# A minibinder on the surface of heme-binding protein soul2

The surface that the binder covered on heme-binding protein soul2, from Aplocheiloidei, combined hydrophobic strand residues, an adjoining helix and a loop rich in aromatic side chains, with charged groups around the rim.

Target sequence: MMKLLLSLLVLVPFCYGDYAEFCHHQPCPEYTVVETNQDFEKREIVATKWITTTMPGNTSADFLAANERLKGFWMSQKQAGNEIPDTWPVLITISEGSTGLVQSLSWFLPPGPEPQIADPSVFLLRKSAATIYTKSFGGVPSVRAAEENQNTLKNYLTTNGIAFNPQITCVMFYDSYFAFSHHNEVWFHAP

Starting binder, 86 residues: MSELLRDILEAARKSKDPVEMLRRFVRRFLERFGINPKELAKFIIIPDDEEGTLEAMLEILKSAMQRVPEEKYSEFYESFLKEEEE

Folding the sequences together gives this model.
Amino acid sequence: MMKLLLSLLVLVPFCYGDYAEFCHHQPCPEYTVVETNQDFEKREIVATKWITTTMPGNTSADFLAANERLKGFWMSQKQAGNEIPDTWPVLITISEGSTGLVQSLSWFLPPGPEPQIADPSVFLLRKSAATIYTKSFGGVPSVRAAEENQNTLKNYLTTNGIAFNPQITCVMFYDSYFAFSHHNEVWFHAP
Amino acid sequence: MSELLRDILEAARKSKDPVEMLRRFVRRFLERFGINPKELAKFIIIPDDEEGTLEAMLEILKSAMQRVPEEKYSEFYESFLKEEEE
Repeated sequence: MMKLLLSLLVLVPFCYGDYAEFCHHQPCPEYTVVETNQDFEKREIVATKWITTTMPGNTSADFLAANERLKGFWMSQKQAGNEIPDTWPVLITISEGSTGLVQSLSWFLPPGPEPQIADPSVFLLRKSAATIYTKSFGGVPSVRAAEENQNTLKNYLTTNGIAFNPQITCVMFYDSYFAFSHHNEVWFHAP
Repeated sequence: MSELLRDILEAARKSKDPVEMLRRFVRRFLERFGINPKELAKFIIIPDDEEGTLEAMLEILKSAMQRVPEEKYSEFYESFLKEEEE
């Protein structure tokens, strides 16, 4: 009860002792809202962990194969009697590497025991707590929609003189491709 | 290619929006048979081409079909088509 707090300072999104609505009442990356306006939402994100695989390119075959590697890992843990929560979101990271762009596909690993990973194509990614700027968008996930929203967010930040790390771009998907509605996000990190 | 996969792909290609028709088909298949999407594919980023998108969805449907007896496909397909007429 004592969580009700600020009837006149309505908080959006605020925790009701649970996760944001688009997390489907399951664990997902926790954050506090610093600022929300028509252009972006600024968040402080806690440290998170992700089961991750890299992709050699960005074709449909590359994404399908990456997803099969993560699914294979998840199934092997289930068959070994290890229970890994099956949660959202899915994260796509595009970063500037020493030899060009590096892309990866990640599944969120909620707080809890860390799995033993024997598959060399799969690894545990630890993301530090961070400040991020985000723009949400709806619709069936697609490369084009993500790119359009990334460019829109980048333009907002640039026009307003807000510094951000241009070398890492994140896209977050909170729903199955086959869902009726979708909550998607693009992220840029503060420097 | 199984008869169900061939039939739905042919129907989708004749529709106004093949990608959306196949997406609805797979969704309803998973729902009808209680198949958890997380065990097949959690998420797929689909490039802008129609053929690659259809191909990716057919692979997911193929995996889902392995969990369902073949004798149930015909009834499901007819049920789906009736719902699409609405």

The binder laid its second and third helices against target Y177 and F178, while the loop between them reached toward target W88, V90 and F173. All structures and binding effects here came from computer models, not measurements. Each step mutated the best design so far, called the parent.

## 1. K38→E and F43→P

With K38→E and F43→P, the binder ended up binding worse in the prediction. Binder K38 had hydrogen-bonded to the backbone of target D86; glutamate bonded to that of target S176 instead, near the like charge of D175. Proline kept the phenylalanine's contacts with target W88 and V90 but lost P141 and F173. The pose also shifted, and neither mutation could be blamed alone.

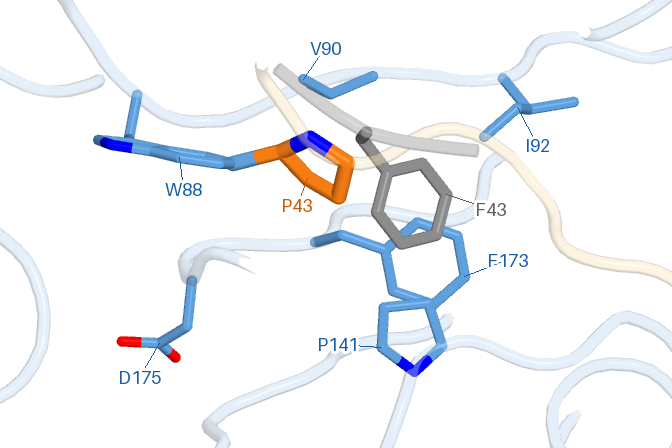
F43→P near target W88, V90 and F173, with the old side chain gray, the new one orange and target residues blue. Only one of the repeated predictions is pictured each time, with dashes for its possible hydrogen bonds; the description keeps to bonds found in a majority of the models.

## 2. F43→K

F43→K was predicted to be strongly affinity-reducing. The ring had rested against target W88, V90, P141 and F173, whereas lysine only grazed N67 and Y177. A charged side chain was probably a poor match for that hydrophobic patch.

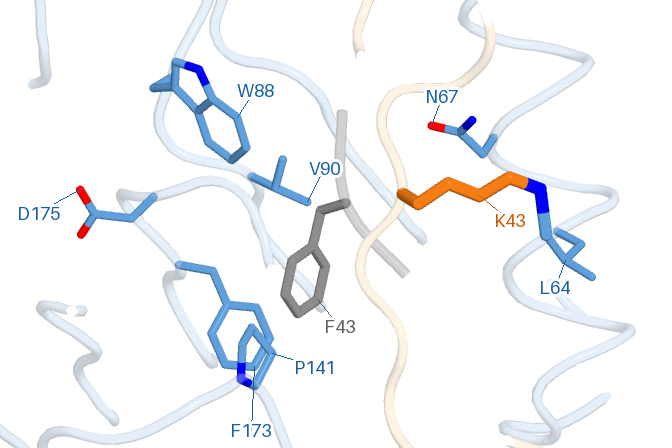
F43→K near target N67, W88, V90, P141 and F173.

## 3. R23→V

In modelled binding, the R23→V variant was severely impaired. From the binder's second helix, arginine had lain against target V140, Y177 and F178 and hydrogen-bonded to the backbone of Y177 and A179. Valine retained only the packing with Y177, consistent with a short side chain that cannot donate hydrogen bonds.

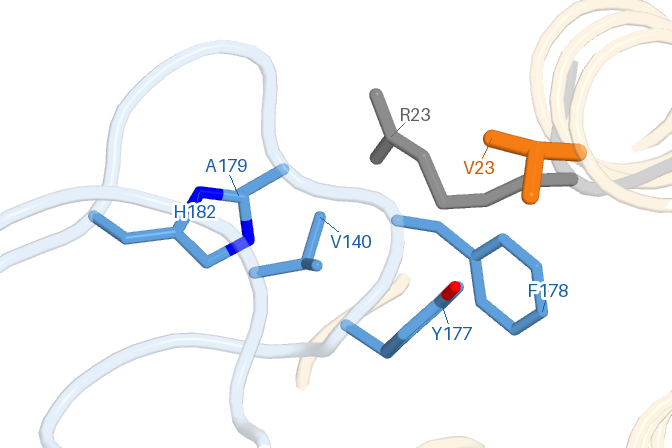
R23→V beside target V140, Y177, F178 and A179.

## 4. M57→R

With M57→R, the binder was predicted to rank far below the parent. Methionine in the third helix had nestled against target Y177 and F178. Arginine could not be placed reliably, so the cost of putting a charge against those rings remained only a plausible explanation.

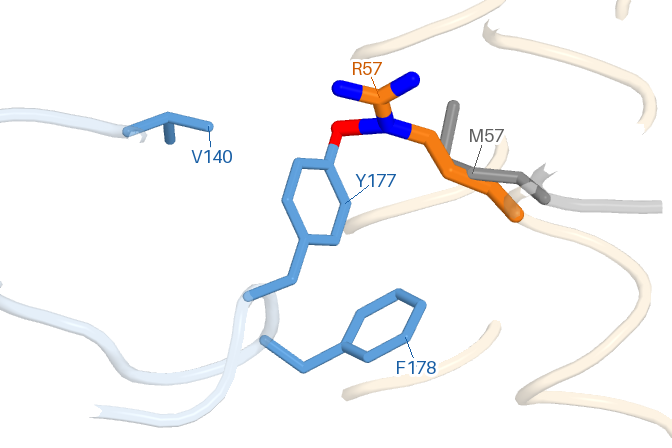
M57→R beside target V140, Y177 and F178.

## 5. R23→W

With R23→W in place, computed engagement of the target was far worse than the parent's. Tryptophan preserved packing with target V140, Y177 and F178 but lost both backbone hydrogen bonds, and a new bond from binder P37 to target S176 did not compensate. Together with the valine result, this suggested that bulk could not replace arginine's polar tip.

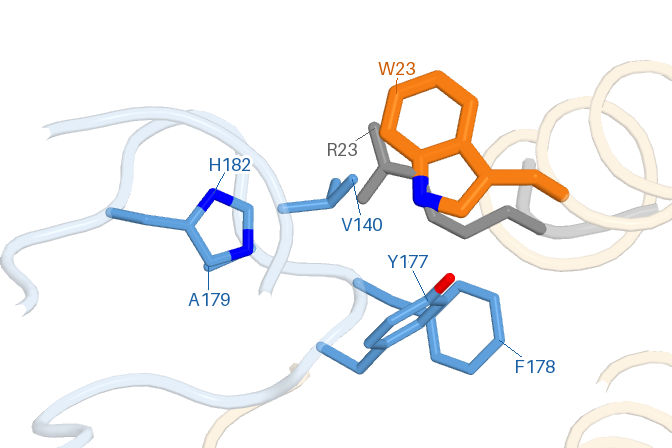
R23→W beside target V140, Y177, F178 and A179.

## 6. S63→K

As for S63→K, the binder ended up with better predicted binding. Serine in the third helix had made no lasting contact. Lysine formed a salt bridge with target E68, which apparently outweighed the nearby positive charge of target K71. Binder I46 also gained packing with target S142. This variant became the parent.

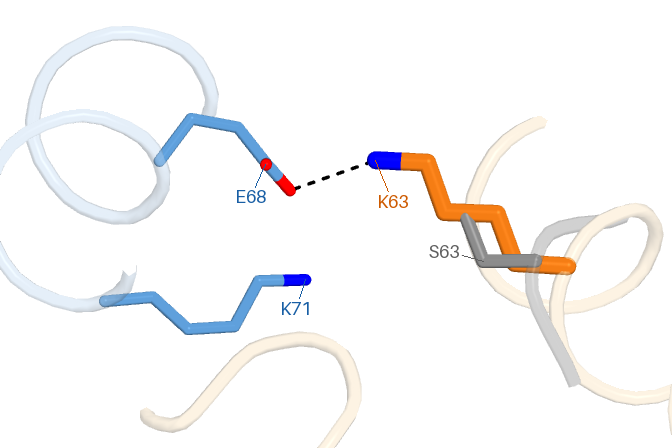
S63→K with target E68 and K71.

## 7. L40→E

The prediction for L40→E was roughly affinity-neutral. Leucine in the binder loop had only brushed target E68 and K71, and glutamate formed a salt bridge with K71. The pairing may merely have repaid the cost of stripping water from the charges. The parent kept leucine.

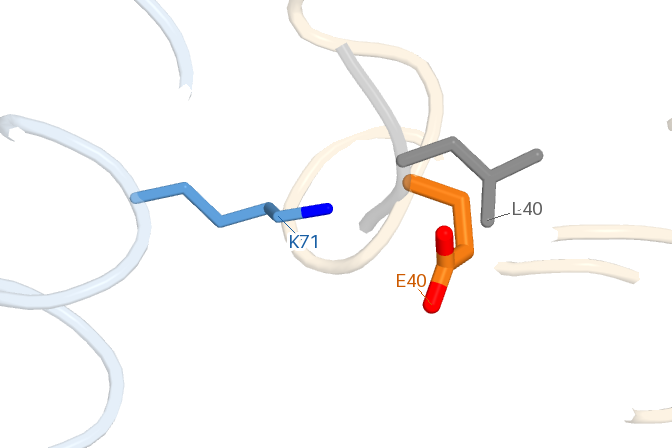
L40→E with target K71.

## 8. I45→P and I46→K

The variant carrying I45→P and I46→K was impaired in predicted binding. Binder position 45 exchanged contact with target F63 for Y177. Position 46 gave up packing with target S142 and a main-chain hydrogen bond to V143, turning instead to N58, T59, S60 and F63. Proline may have redirected the loop, but its effect was not isolated.

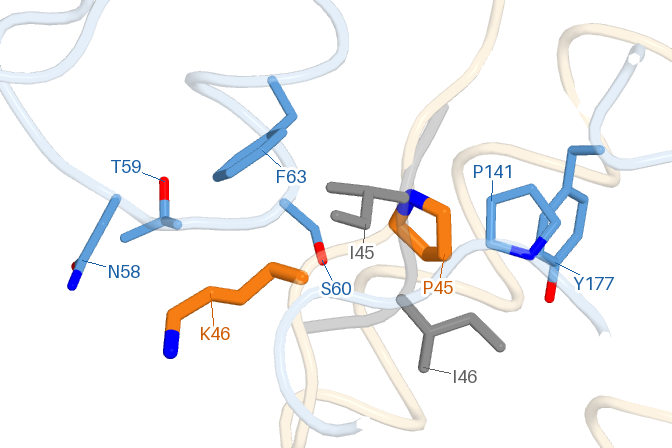
I45→P and I46→K near target N58, S60, F63 and Y177, with the old binder laid onto the new pose.

## 9. R23→M and P47→V

With R23→M and P47→V, the expected rank as a binder fell far below the parent's. Methionine touched target Y177 and F178 but lost V140 and arginine's hydrogen bonds. Valine added target T59, F63 and V143 to proline's contact with S60, while binder M57 lost target F178. Earlier steps pointed to the missing arginine, although valine's share was unknown.

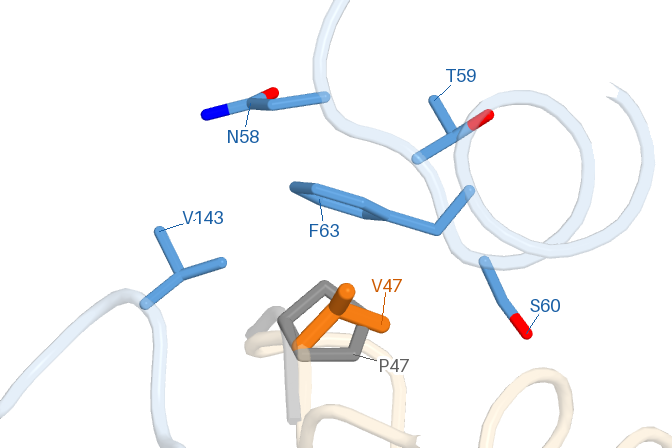
P47→V near target T59, S60, F63 and V143.

## 10. K38→E

With K38→E alone, the target was engaged worse than by the parent in the model. Glutamate stayed against target W88 and hydrogen-bonded to it, but lysine's bond to the backbone of target D86 disappeared. Repulsion between the new carboxylate and D86 probably contributed.

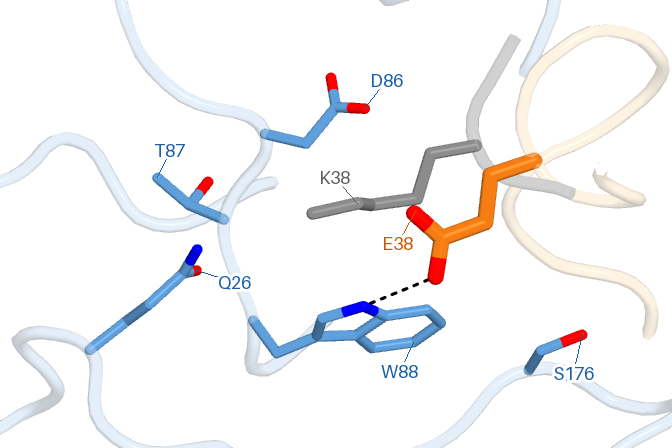
K38→E near target D86, T87 and W88.

## 11. F43→L

After F43→L, the binder was predicted to bind about as well as before. In this parent's model, unlike the starting one, binder F43 merely skimmed target N67. Leucine leaned on target L64 and hydrogen-bonded through its backbone to N67. Staying hydrophobic may explain why it was tolerated where lysine was not, though the parents differed. It was not carried forward.

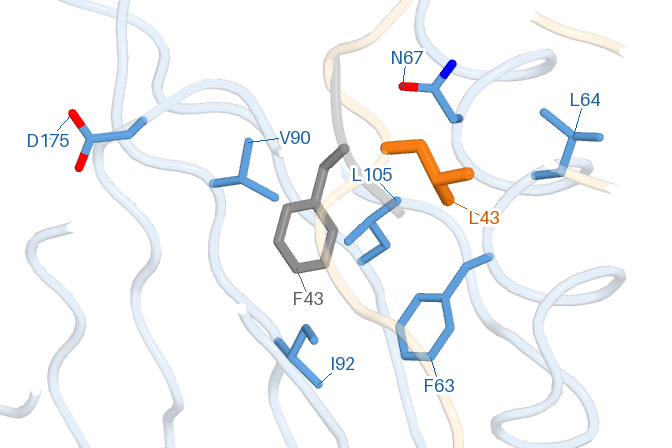
F43→L near target F63, L64, N67 and V90.

## 12. E39→W and I44→M

Together, E39→W and I44→M were computed to be affinity-reducing. Binder position 39 lost its backbone hydrogen bond to target K71, and tryptophan made only glancing contact with K71 and M75. Methionine met target F173, where isoleucine had lightly touched F63, P141 and Y177. The lost bond may have outweighed that packing, but the mutations were not separated.

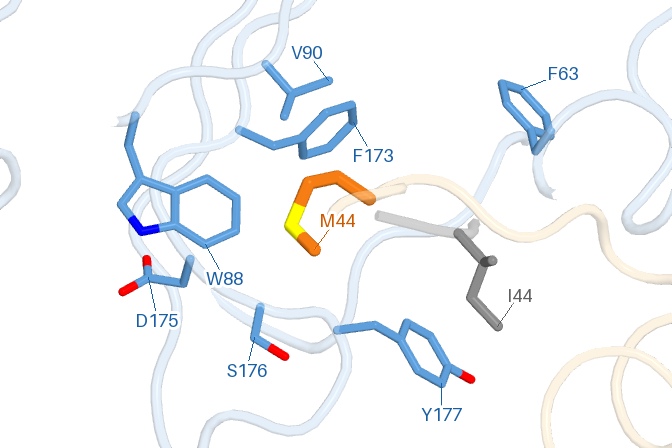
I44→M near target F63, F173 and Y177.

## 13. E20→M and T53→S

Modelled binding was impaired in the variant with E20→M and T53→S. Binder position 20, in the second helix, scarcely reached target V140 before or after. In the third helix, threonine's hydrogen bond to target S60 dwindled to a faint contact with serine. Threonine's methyl group may have oriented its hydroxyl, although an effect of E20→M could not be excluded.

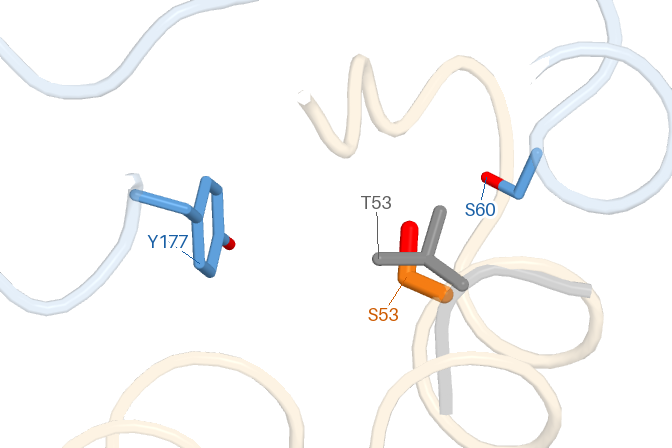
T53→S with target S60 and Y177.

## 14. A41→S

With A41→S, the binder ranked alongside the parent in predicted binding. Alanine in the loop had hardly met target N67, and serine hydrogen-bonded to it. The contacts did not explain why this brought no clear gain, and alanine was retained.

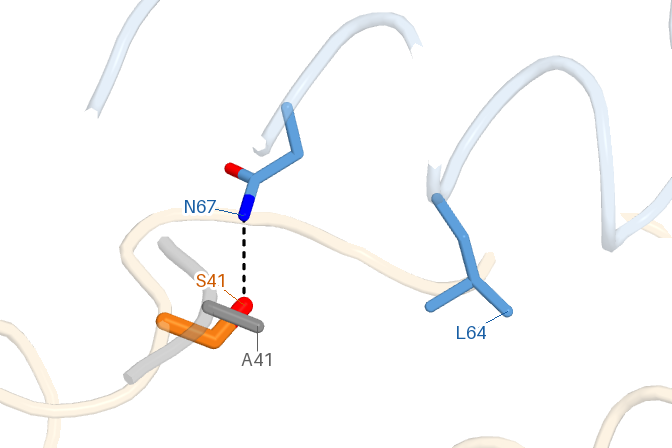
A41→S with target L64 and N67.

## 15. I46→K and P47→S

With I46→K and P47→S in place, the target was predicted to be engaged better than by the parent. Lysine kept the contact with target S142 and the main-chain bond to V143, adding another to P141 and packing against Y177. Serine hydrogen-bonded to target S60, where proline had only rested. Binder F43 and I44 gained packing with target L105 and F178, respectively, and binder D48 formed a salt bridge with target R144.

Removing proline may have let the loop settle more closely. Neither mutation earned the credit alone, and I46→K had also been part of the losing pair in step 8. Both were kept.

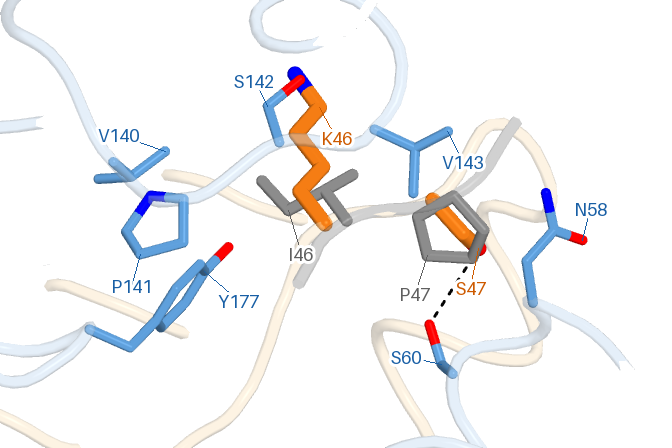
I46→K and P47→S near target S60, P141, S142, V143 and Y177.

## What the predictions favored

The best design combined S63→K, I46→K and P47→S. It ranked far above the start in predicted binding, with a confidently modelled interface.

Final binder: MSELLRDILEAARKSKDPVEMLRRFVRRFLERFGINPKELAKFIIKSDDEEGTLEAMLEILKKAMQRVPEEKYSEFYESFLKEEEE

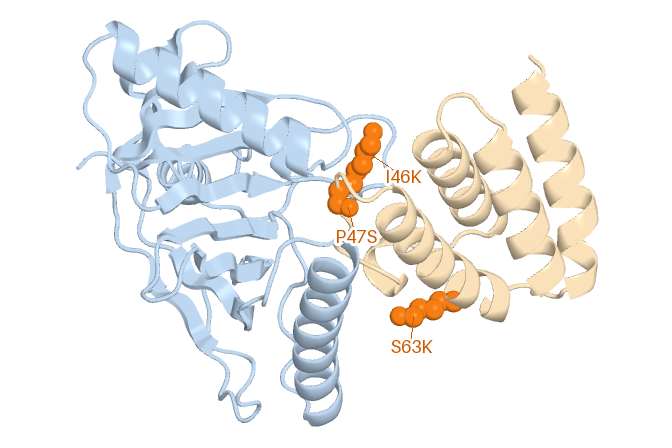
The final complex, with the target pale blue, the binder pale orange and side chains that differ from the start as orange spheres.

At the target's aromatic loop, the predictions favored arginine at binder position 23, which both packed and bonded to backbone, with nonpolar V26, L30, M57 and I60 around target F178. They favored a hydrophobic residue at binder position 43, which in the final model joined I45 against target F63 and F173.

At the rim, they favored binder lysines at 38 and 63, facing target D86 and E68. Binder K42 and D48 also made salt bridges but were never varied. The binder pair K46 and S47 suited the surface between target S60 and V143.

The predictions disfavored replacing binder R23, putting positive charge at 43 or 57, and putting negative charge at 38. Prolines at 43 and 45 were suspect, though tried only in pairs. An added salt bridge or hydrogen bond did not by itself ensure better predicted binding.